The target is a Gcp-like domain-containing protein from the Parcubacteria group, possibly just one domain of it. The site is a mostly helical surface with an adjoining loop, mixing hydrophobic and charged side chains.

Target sequence: MTLIIDLSKPEPKLVLKDGRKETASHSWAGLYQLSETLILEIDKFLKKNKLGLDDIGKIKVIASKESMVSTRIAKTVALGLKAKI

The starting binder is a 124-residue nanobody: QVQLQESGGGLVQAGGSLRLSCTVSGRTYILYSNGWFRQAAGKGREFVAAMASSDGNTYHTDSVKGRFTISKDSAKNTMYLQMNSLKPEDTAVYYCAHFSTAEPPLRVSDYDNWGQGTQVTVSS

Predicted complex (target, then binder):
């Protein structure tokens, strides 16, 4: 499965895709608080969908148009999660 | 599912030391906790020590504080229980457990995944 961390909109959004098919999504108010929220929201999202990190083959980040810092945080988190796969 | 394998048990004299290992494989969670429980003959399983993955905080039952230390090696997917100043009362089968919450529950009934156990016997 692919996890997408989409920062292109004012609210951060997580999307799960199985190939081209979106199977779940989740948004929250926290674009400027990603250092505090992103790991928790990803963990909660995967568990709610009965998935572990081992079910994720690819992690993609869609950059924020408003915040380079938020984009860097998300990319750093994604890199750390990929290292655990 | 999560797979757990304990090792390092054995026979030791009172005052001695042992280090137990628990290798975790299978399902991987972002936030999780690991724990050690023990079961003496004729008793239920009881909590010994636990560690949260999120902040590395550790928890110990009162009877083992200052004597037992829980640690981990993330590169090896291995958790350890260092047991020092062992007493005959520490004689039990020791089980490791893994759960998908950042804060470890202290109740045995909250755990679905257990290792086979490793026997620790402390002689006087």

Residues are numbered sequentially along each chain, not by an antibody scheme. All structures and binding changes here are computed, not measured. Each variant is compared with the template, the best design so far. Replacements are always in the binder, and the residues it touches belong to the target. Binder positions 27 to 33 lie in the CDR1 loop, 54 in CDR2, and 99 to 105 in CDR3.

What happens with arginine in place of Tyr29, isoleucine in place of Leu31 and glycine in place of Ser100? Tyr29 rests against target Lys47 and Gly52. The backbone of Leu31 hydrogen-bonds to Asp43 and Lys47, and that of Ser100 to Lys47.

Prediction: Affinity decreases sharply, and no reliable bound structure emerges. Arginine may be repelled by Lys47, while glycine may loosen CDR3.

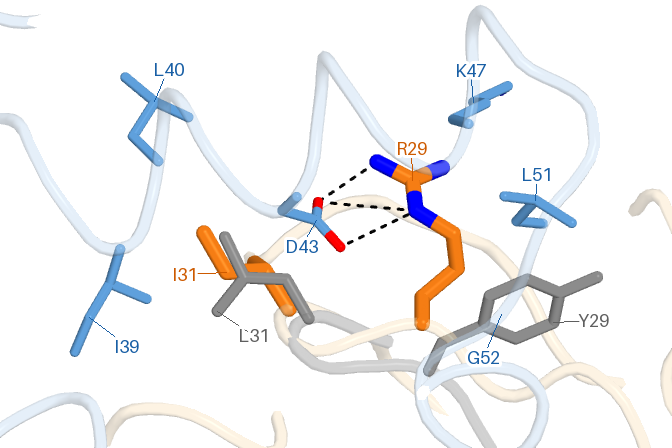
Isoleucine at 31 and arginine at 29 near target Asp43, Lys47 and Gly52, with old side chains gray, new ones orange and target residues blue. These views use one predicted model apiece and draw its polar contacts as dashes; a bond that most other predictions lack is treated as absent in the text.

What about phenylalanine in place of Arg27, glutamate in place of Leu31 and alanine in place of Thr101? Arg27 forms salt bridges with target Asp54 and Asp55, Leu31 leans on Asp43, and Thr101 grazes Lys47.

Prediction: The variant binds far worse, with no dependable placement. Phenylalanine cannot form salt bridges, and glutamate would probably repel Asp43.

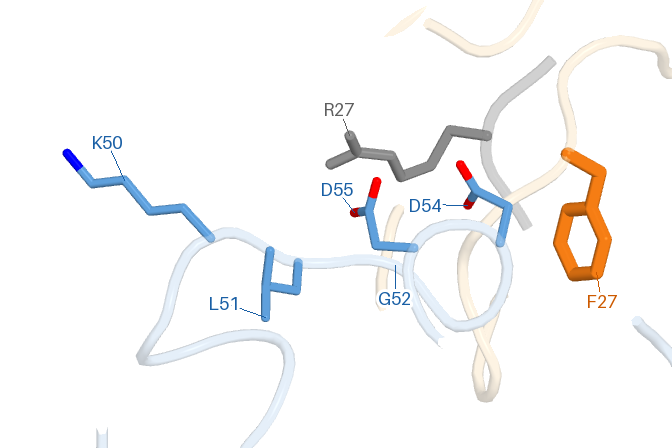
Phenylalanine at 27, overlaid on the template's pose, with target Asp54 and Asp55.

Suppose isoleucine stands in place of Thr28, threonine in place of Ser33 and arginine in place of Thr101? Thr28 lies against target Asp54 and hydrogen-bonds through its backbone to Leu53 and Asp54. Ser33 has no lasting contact, and Thr101 only brushes Lys47.

Prediction: The modelled interface improves, and this variant becomes the template. Ile28 keeps the backbone bonds and adds packing against Leu53, a plausible hydrophobic gain, though it is not tested alone. Thr33 and Arg101 add no contacts, and Tyr29 loses touch with Gly52.

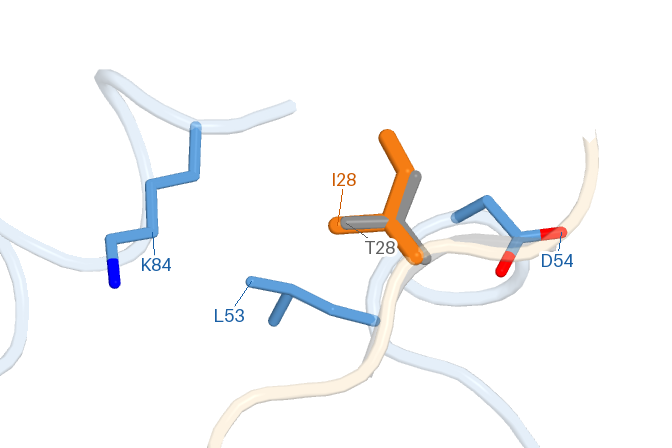
Isoleucine at 28 with target Leu53, Asp54 and Lys84.

How does the binder fare with lysine in place of Tyr29, valine in place of Ile30 and glycine in place of Ser100? Tyr29 and Ser100 meet target Lys47, while Ile30 nestles among Ile42, Asp43, Leu53 and Leu81.

Prediction: Much worse binding is expected, and the docking is uncertain. Valine may underfill the largely hydrophobic pocket, and lysine brings like charge toward Lys47.

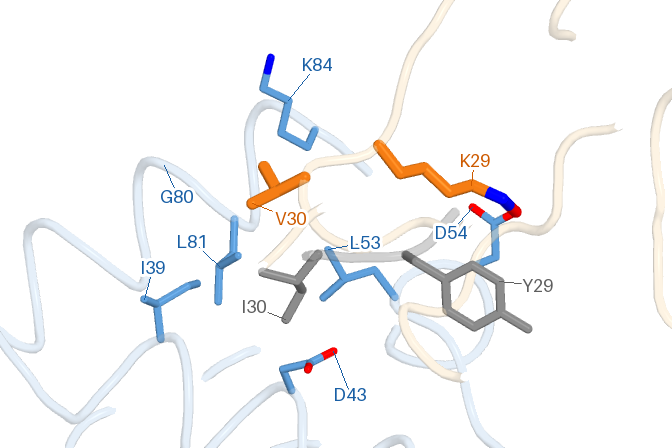
Valine at 30 and lysine at 29 with target Asp43, Leu53 and Leu81.

What follows from threonine in place of both Arg27 and Ile28, and tryptophan in place of Leu31? In this template, Arg27 pairs with target Asp55, hydrogen-bonds to the Lys50 backbone and lies along Leu51 and Gly52. Ile28 touches Leu53 and Asp54, and Leu31 touches Ile39 and Asp43.

Prediction: The modelled interface deteriorates badly, leaving no trustworthy arrangement. Thr28 worked in the starting complex, so suspicion falls more on the lost arginine or the bulky tryptophan.

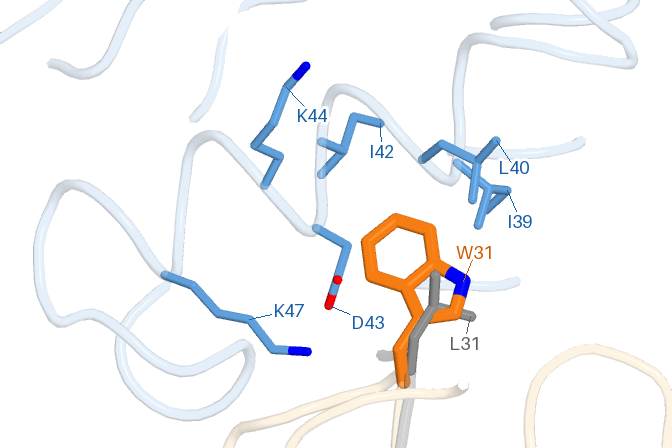
Tryptophan at 31, overlaid on the template's pose, with target Ile39, Leu40 and Asp43.

And valine in place of Ile30, tryptophan in place of Leu31 and leucine in place of Ser100? Ile30 fills the pocket by target Ile42 and Leu81, Leu31 covers Ile39, and Ser100 bonds to Lys47.

Prediction: The combination is very harmful, and the binder finds no convincing position. All the new side chains are hydrophobic, which suggests that shape matters as well as greasiness.

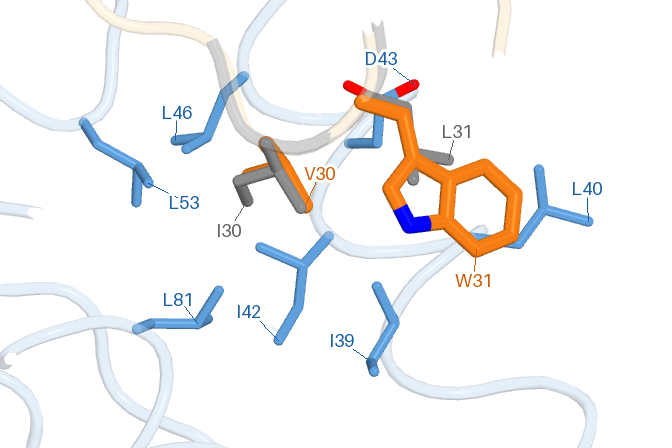
Valine at 30 and tryptophan at 31 with target Ile39, Ile42 and Leu81.

What comes of valine in place of Arg27, alanine in place of Ile28 and asparagine in place of Ser100? The old residues contact target Asp55, Leu53 and Lys47, respectively.

Prediction: Affinity falls steeply, and the complex is poorly defined. Short nonpolar side chains at 27 and 28 would give up the salt bridge and probably some loop packing.

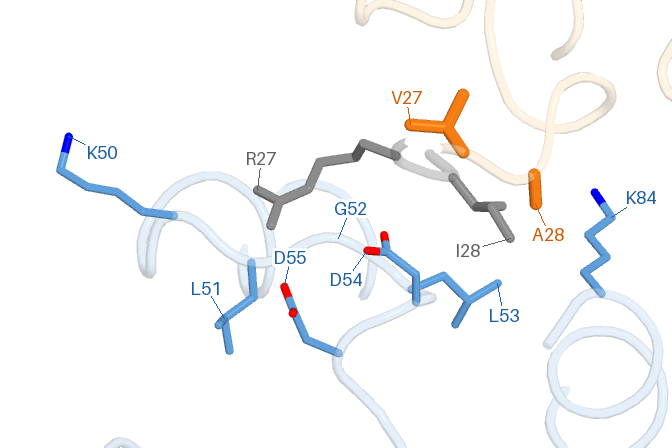
Valine at 27 and alanine at 28, overlaid on the template's pose, with target Leu53, Asp54 and Asp55.

What if leucine goes in place of Ile28, tryptophan in place of Tyr29 and asparagine in place of Ile30? This stretch touches target Asp54, Lys47 and the Ile42 pocket in turn.

Prediction: Binding is far worse, with no credible docked structure. Burying a polar amide among hydrophobic residues is one likely cost.

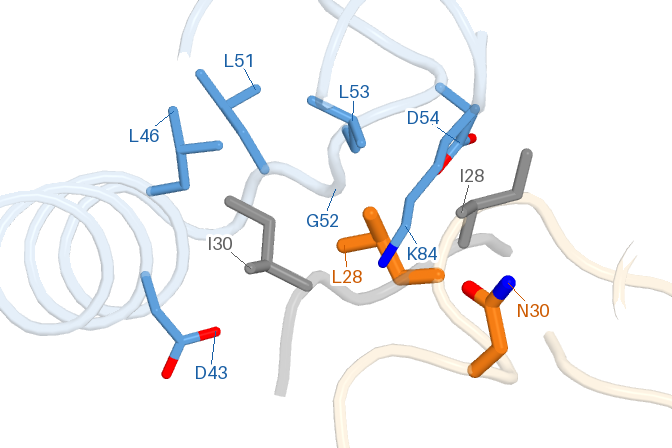
Asparagine at 30 and leucine at 28, overlaid on the template's pose, with target Leu46, Leu53 and Asp54.

What is the effect of leucine in place of both Arg27 and Ile28, and phenylalanine in place of Tyr29? Arg27 and Ile28 grip the target from Lys50 to Asp55, and Tyr29 lies against Lys47.

Prediction: The modelled interface deteriorates greatly, and its geometry is unresolved. The changes at 28 and 29 are chemically mild, so losing arginine's charge and hydrogen bond is the likelier cause.

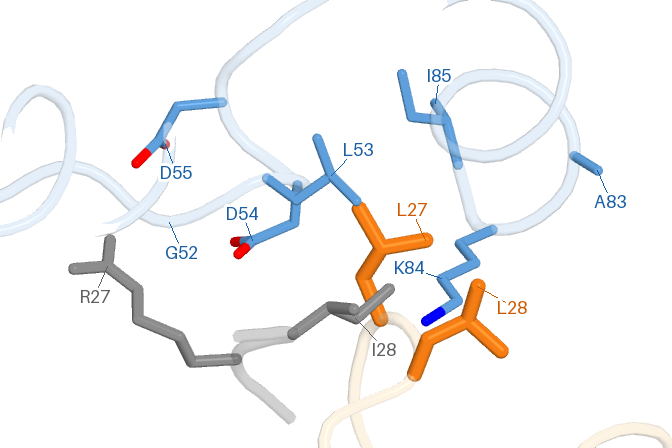
Leucines at 27 and 28, overlaid on the template's pose, with target Gly52, Asp54 and Asp55.

How about histidine in place of Tyr29, leucine in place of Ile30 and phenylalanine in place of Leu31? These positions cover target Lys47, the Ile42 pocket and Ile39.

Prediction: A large loss of affinity, without a settled binding mode. Histidine offers Lys47 a smaller ring, and phenylalanine may crowd the helix.

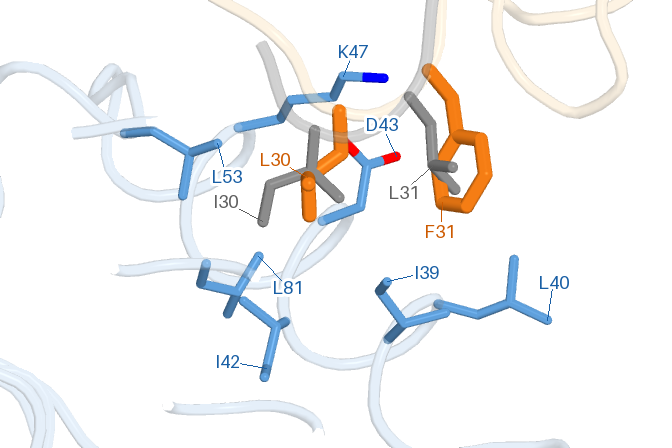
Leucine at 30 and phenylalanine at 31 with target Ile39, Ile42 and Asp43.

What results from threonine in place of Ile28, leucine in place of Ile30 and isoleucine in place of Leu31? Both isoleucines touch target Leu53, and Leu31 touches Ile39 and Asp43.

Prediction: The variant binds worse. The backbone hydrogen bonds survive, Leu30 gains Ile39 and Ile31 gains Leu40, but neither Thr28 nor Leu30 packs against Leu53. That loss may outweigh the gains. Since leucine at 30 and isoleucine at 31 still allow docking, neither is likely to explain the earlier collapses alone.

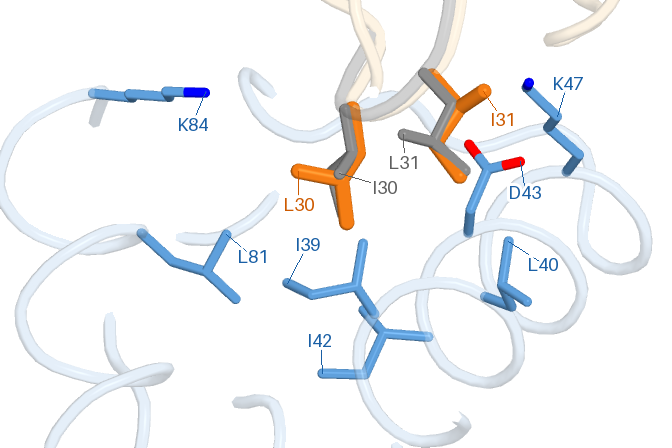
Leucine at 30 and isoleucine at 31 with target Ile39, Leu40, Ile42 and Leu81.

What about serine in place of Phe99, alanine in place of Ser100 and leucine in place of Pro104? Only Ser100 steadily contacts the target, through its backbone bond to Lys47.

Prediction: Affinity increases, making this the new template. Ala100 keeps the bond, which needs no side-chain hydroxyl, while Ser99 and Leu104 make no steady contact. The contacts do not explain the gain.

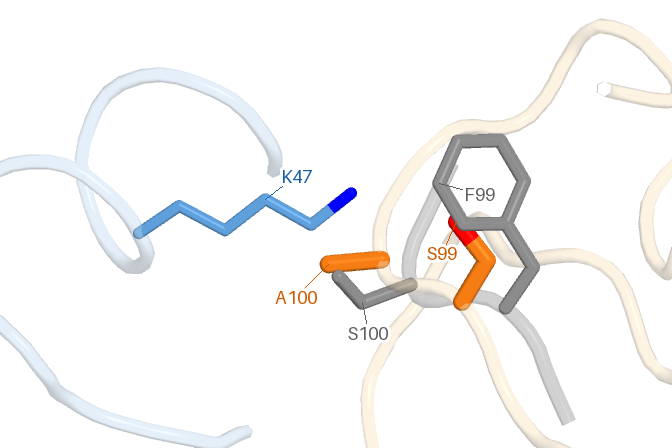
Alanine at 100 and serine at 99 with target Lys47.

Suppose tyrosine stands in place of Ile28, leucine in place of Tyr29 and phenylalanine in place of Leu31? Ile28 now packs only against target Asp54, keeping its backbone bonds. Tyr29 meets Lys47, and Leu31 meets Ile39 and Asp43.

Prediction: These replacements are very harmful together, and no reliable complex forms. Rings at 28 and 31 may obstruct the close approach that backbone bonding requires.

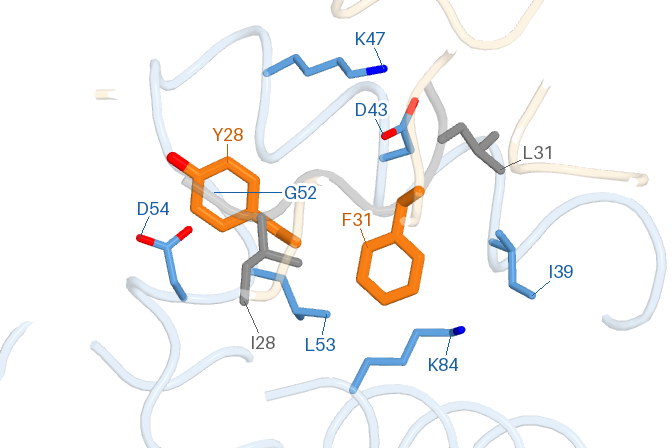
Phenylalanine at 31 and tyrosine at 28, overlaid on the template's pose, with target Ile39, Asp43 and Asp54.

What happens with glutamate in place of Arg27 and valine in place of both Leu31 and Ala100? Arg27 pairs with target Asp55, while the other two bond to Lys47 through their backbones.

Prediction: Affinity drops heavily, and the binder's position is doubtful. Reversing the charge at 27 probably turns attraction into repulsion.

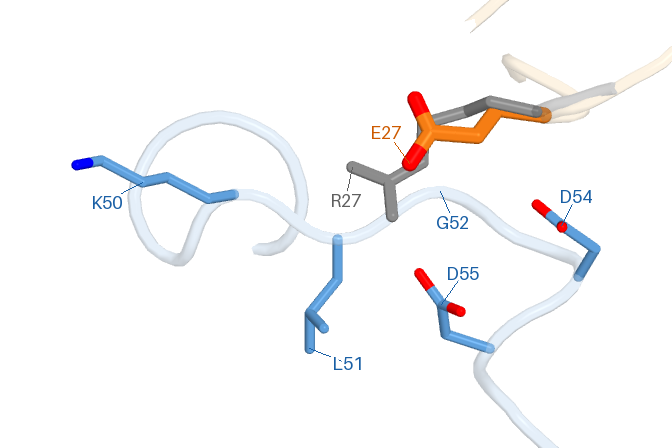
Glutamate at 27 with target Lys50, Asp54 and Asp55.

How does the binder respond to glycine in place of Ser54, proline in place of Ala102 and valine in place of Pro105? None of these binder residues steadily touches the target.

Prediction: It binds better and becomes the template. Pro102 just brushes target Lys47, while Gly54 and Val105 stay out of steady contact. Altered loop shape might help, but the contacts give no clear reason.

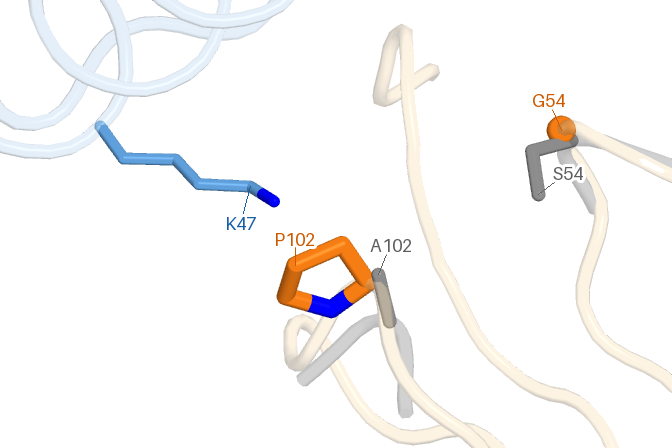
Proline at 102 and glycine at 54 with target Lys47.

What follows from serine in place of Arg27, valine in place of Ile30 and glutamine in place of Ala100? The old residues engage target Asp55, the Ile42 pocket and Lys47.

Prediction: The modelled interface deteriorates severely, with no firm placement. Shortening both 27 and 30 probably weakens the salt-bridge and hydrophobic anchors at once.

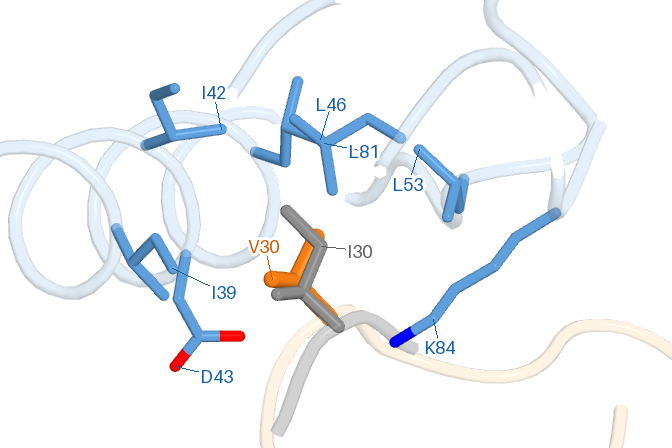
Valine at 30 with target Ile42, Leu46, Leu53 and Leu81.

What comes of asparagine in place of Arg27, tyrosine in place of Ile30 and lysine in place of Leu31? These positions contact target Asp55, the Ile42 pocket, and Ile39 with Asp43.

Prediction: Far worse binding, with no convincing complex. Asparagine lacks arginine's charge, tyrosine may overfill the pocket, and lysine could approach Lys47 unfavorably.

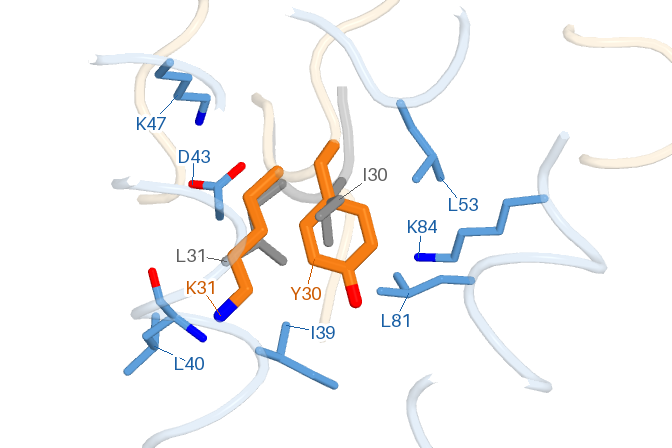
Tyrosine at 30 and lysine at 31, overlaid on the template's pose, with target Ile39, Lys47 and Leu81.

Which design comes out best? It carries Ile28, Thr33, Gly54, Ser99, Ala100, Arg101, Pro102, Leu104 and Val105. It has a confidently modelled interface and is predicted to bind far better than the starting nanobody.

Its sequence: QVQLQESGGGLVQAGGSLRLSCTVSGRIYILYTNGWFRQAAGKGREFVAAMASGDGNTYHTDSVKGRFTISKDSAKNTMYLQMNSLKPEDTAVYYCAHSARPELVLRVSDYDNWGQGTQVTVSS

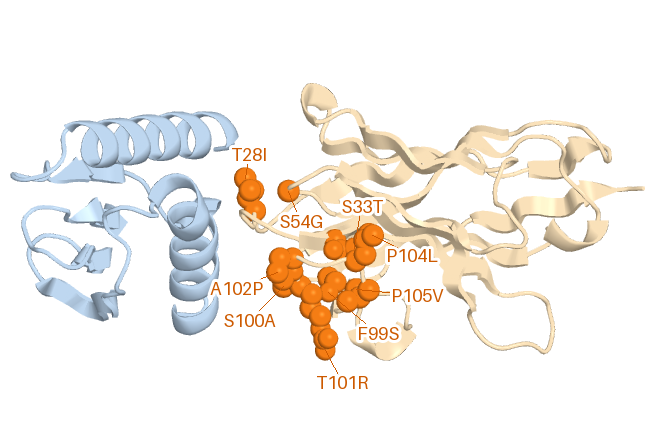
The whole final complex, with the target pale blue, the binder pale orange and side chains that differ from the start as orange spheres.

What does this target want from a binder? The predictions favor an interface carried by CDR1, although no replacement is tested alone. At 27 they favor arginine, reaching target Asp55 and the Lys50 backbone. Position 28 suits a compact branched residue, preferably isoleucine, whose backbone bonds to Leu53 and Asp54. Tyrosine at 29 lies against Lys47, isoleucine at 30 fills the pocket of Ile42, Leu53 and Leu81, and leucine at 31 covers Ile39 while its backbone bonds to Asp43 and Lys47. In CDR3, alanine or serine at 100 preserves another backbone bond to Lys47.

The predictions argue against replacing Arg27, Tyr29 or Ile30, against rings or charges at 31, and against glycine or larger side chains at 100. The modelled gains come from variants that keep the core contacts and mostly change the residues around them.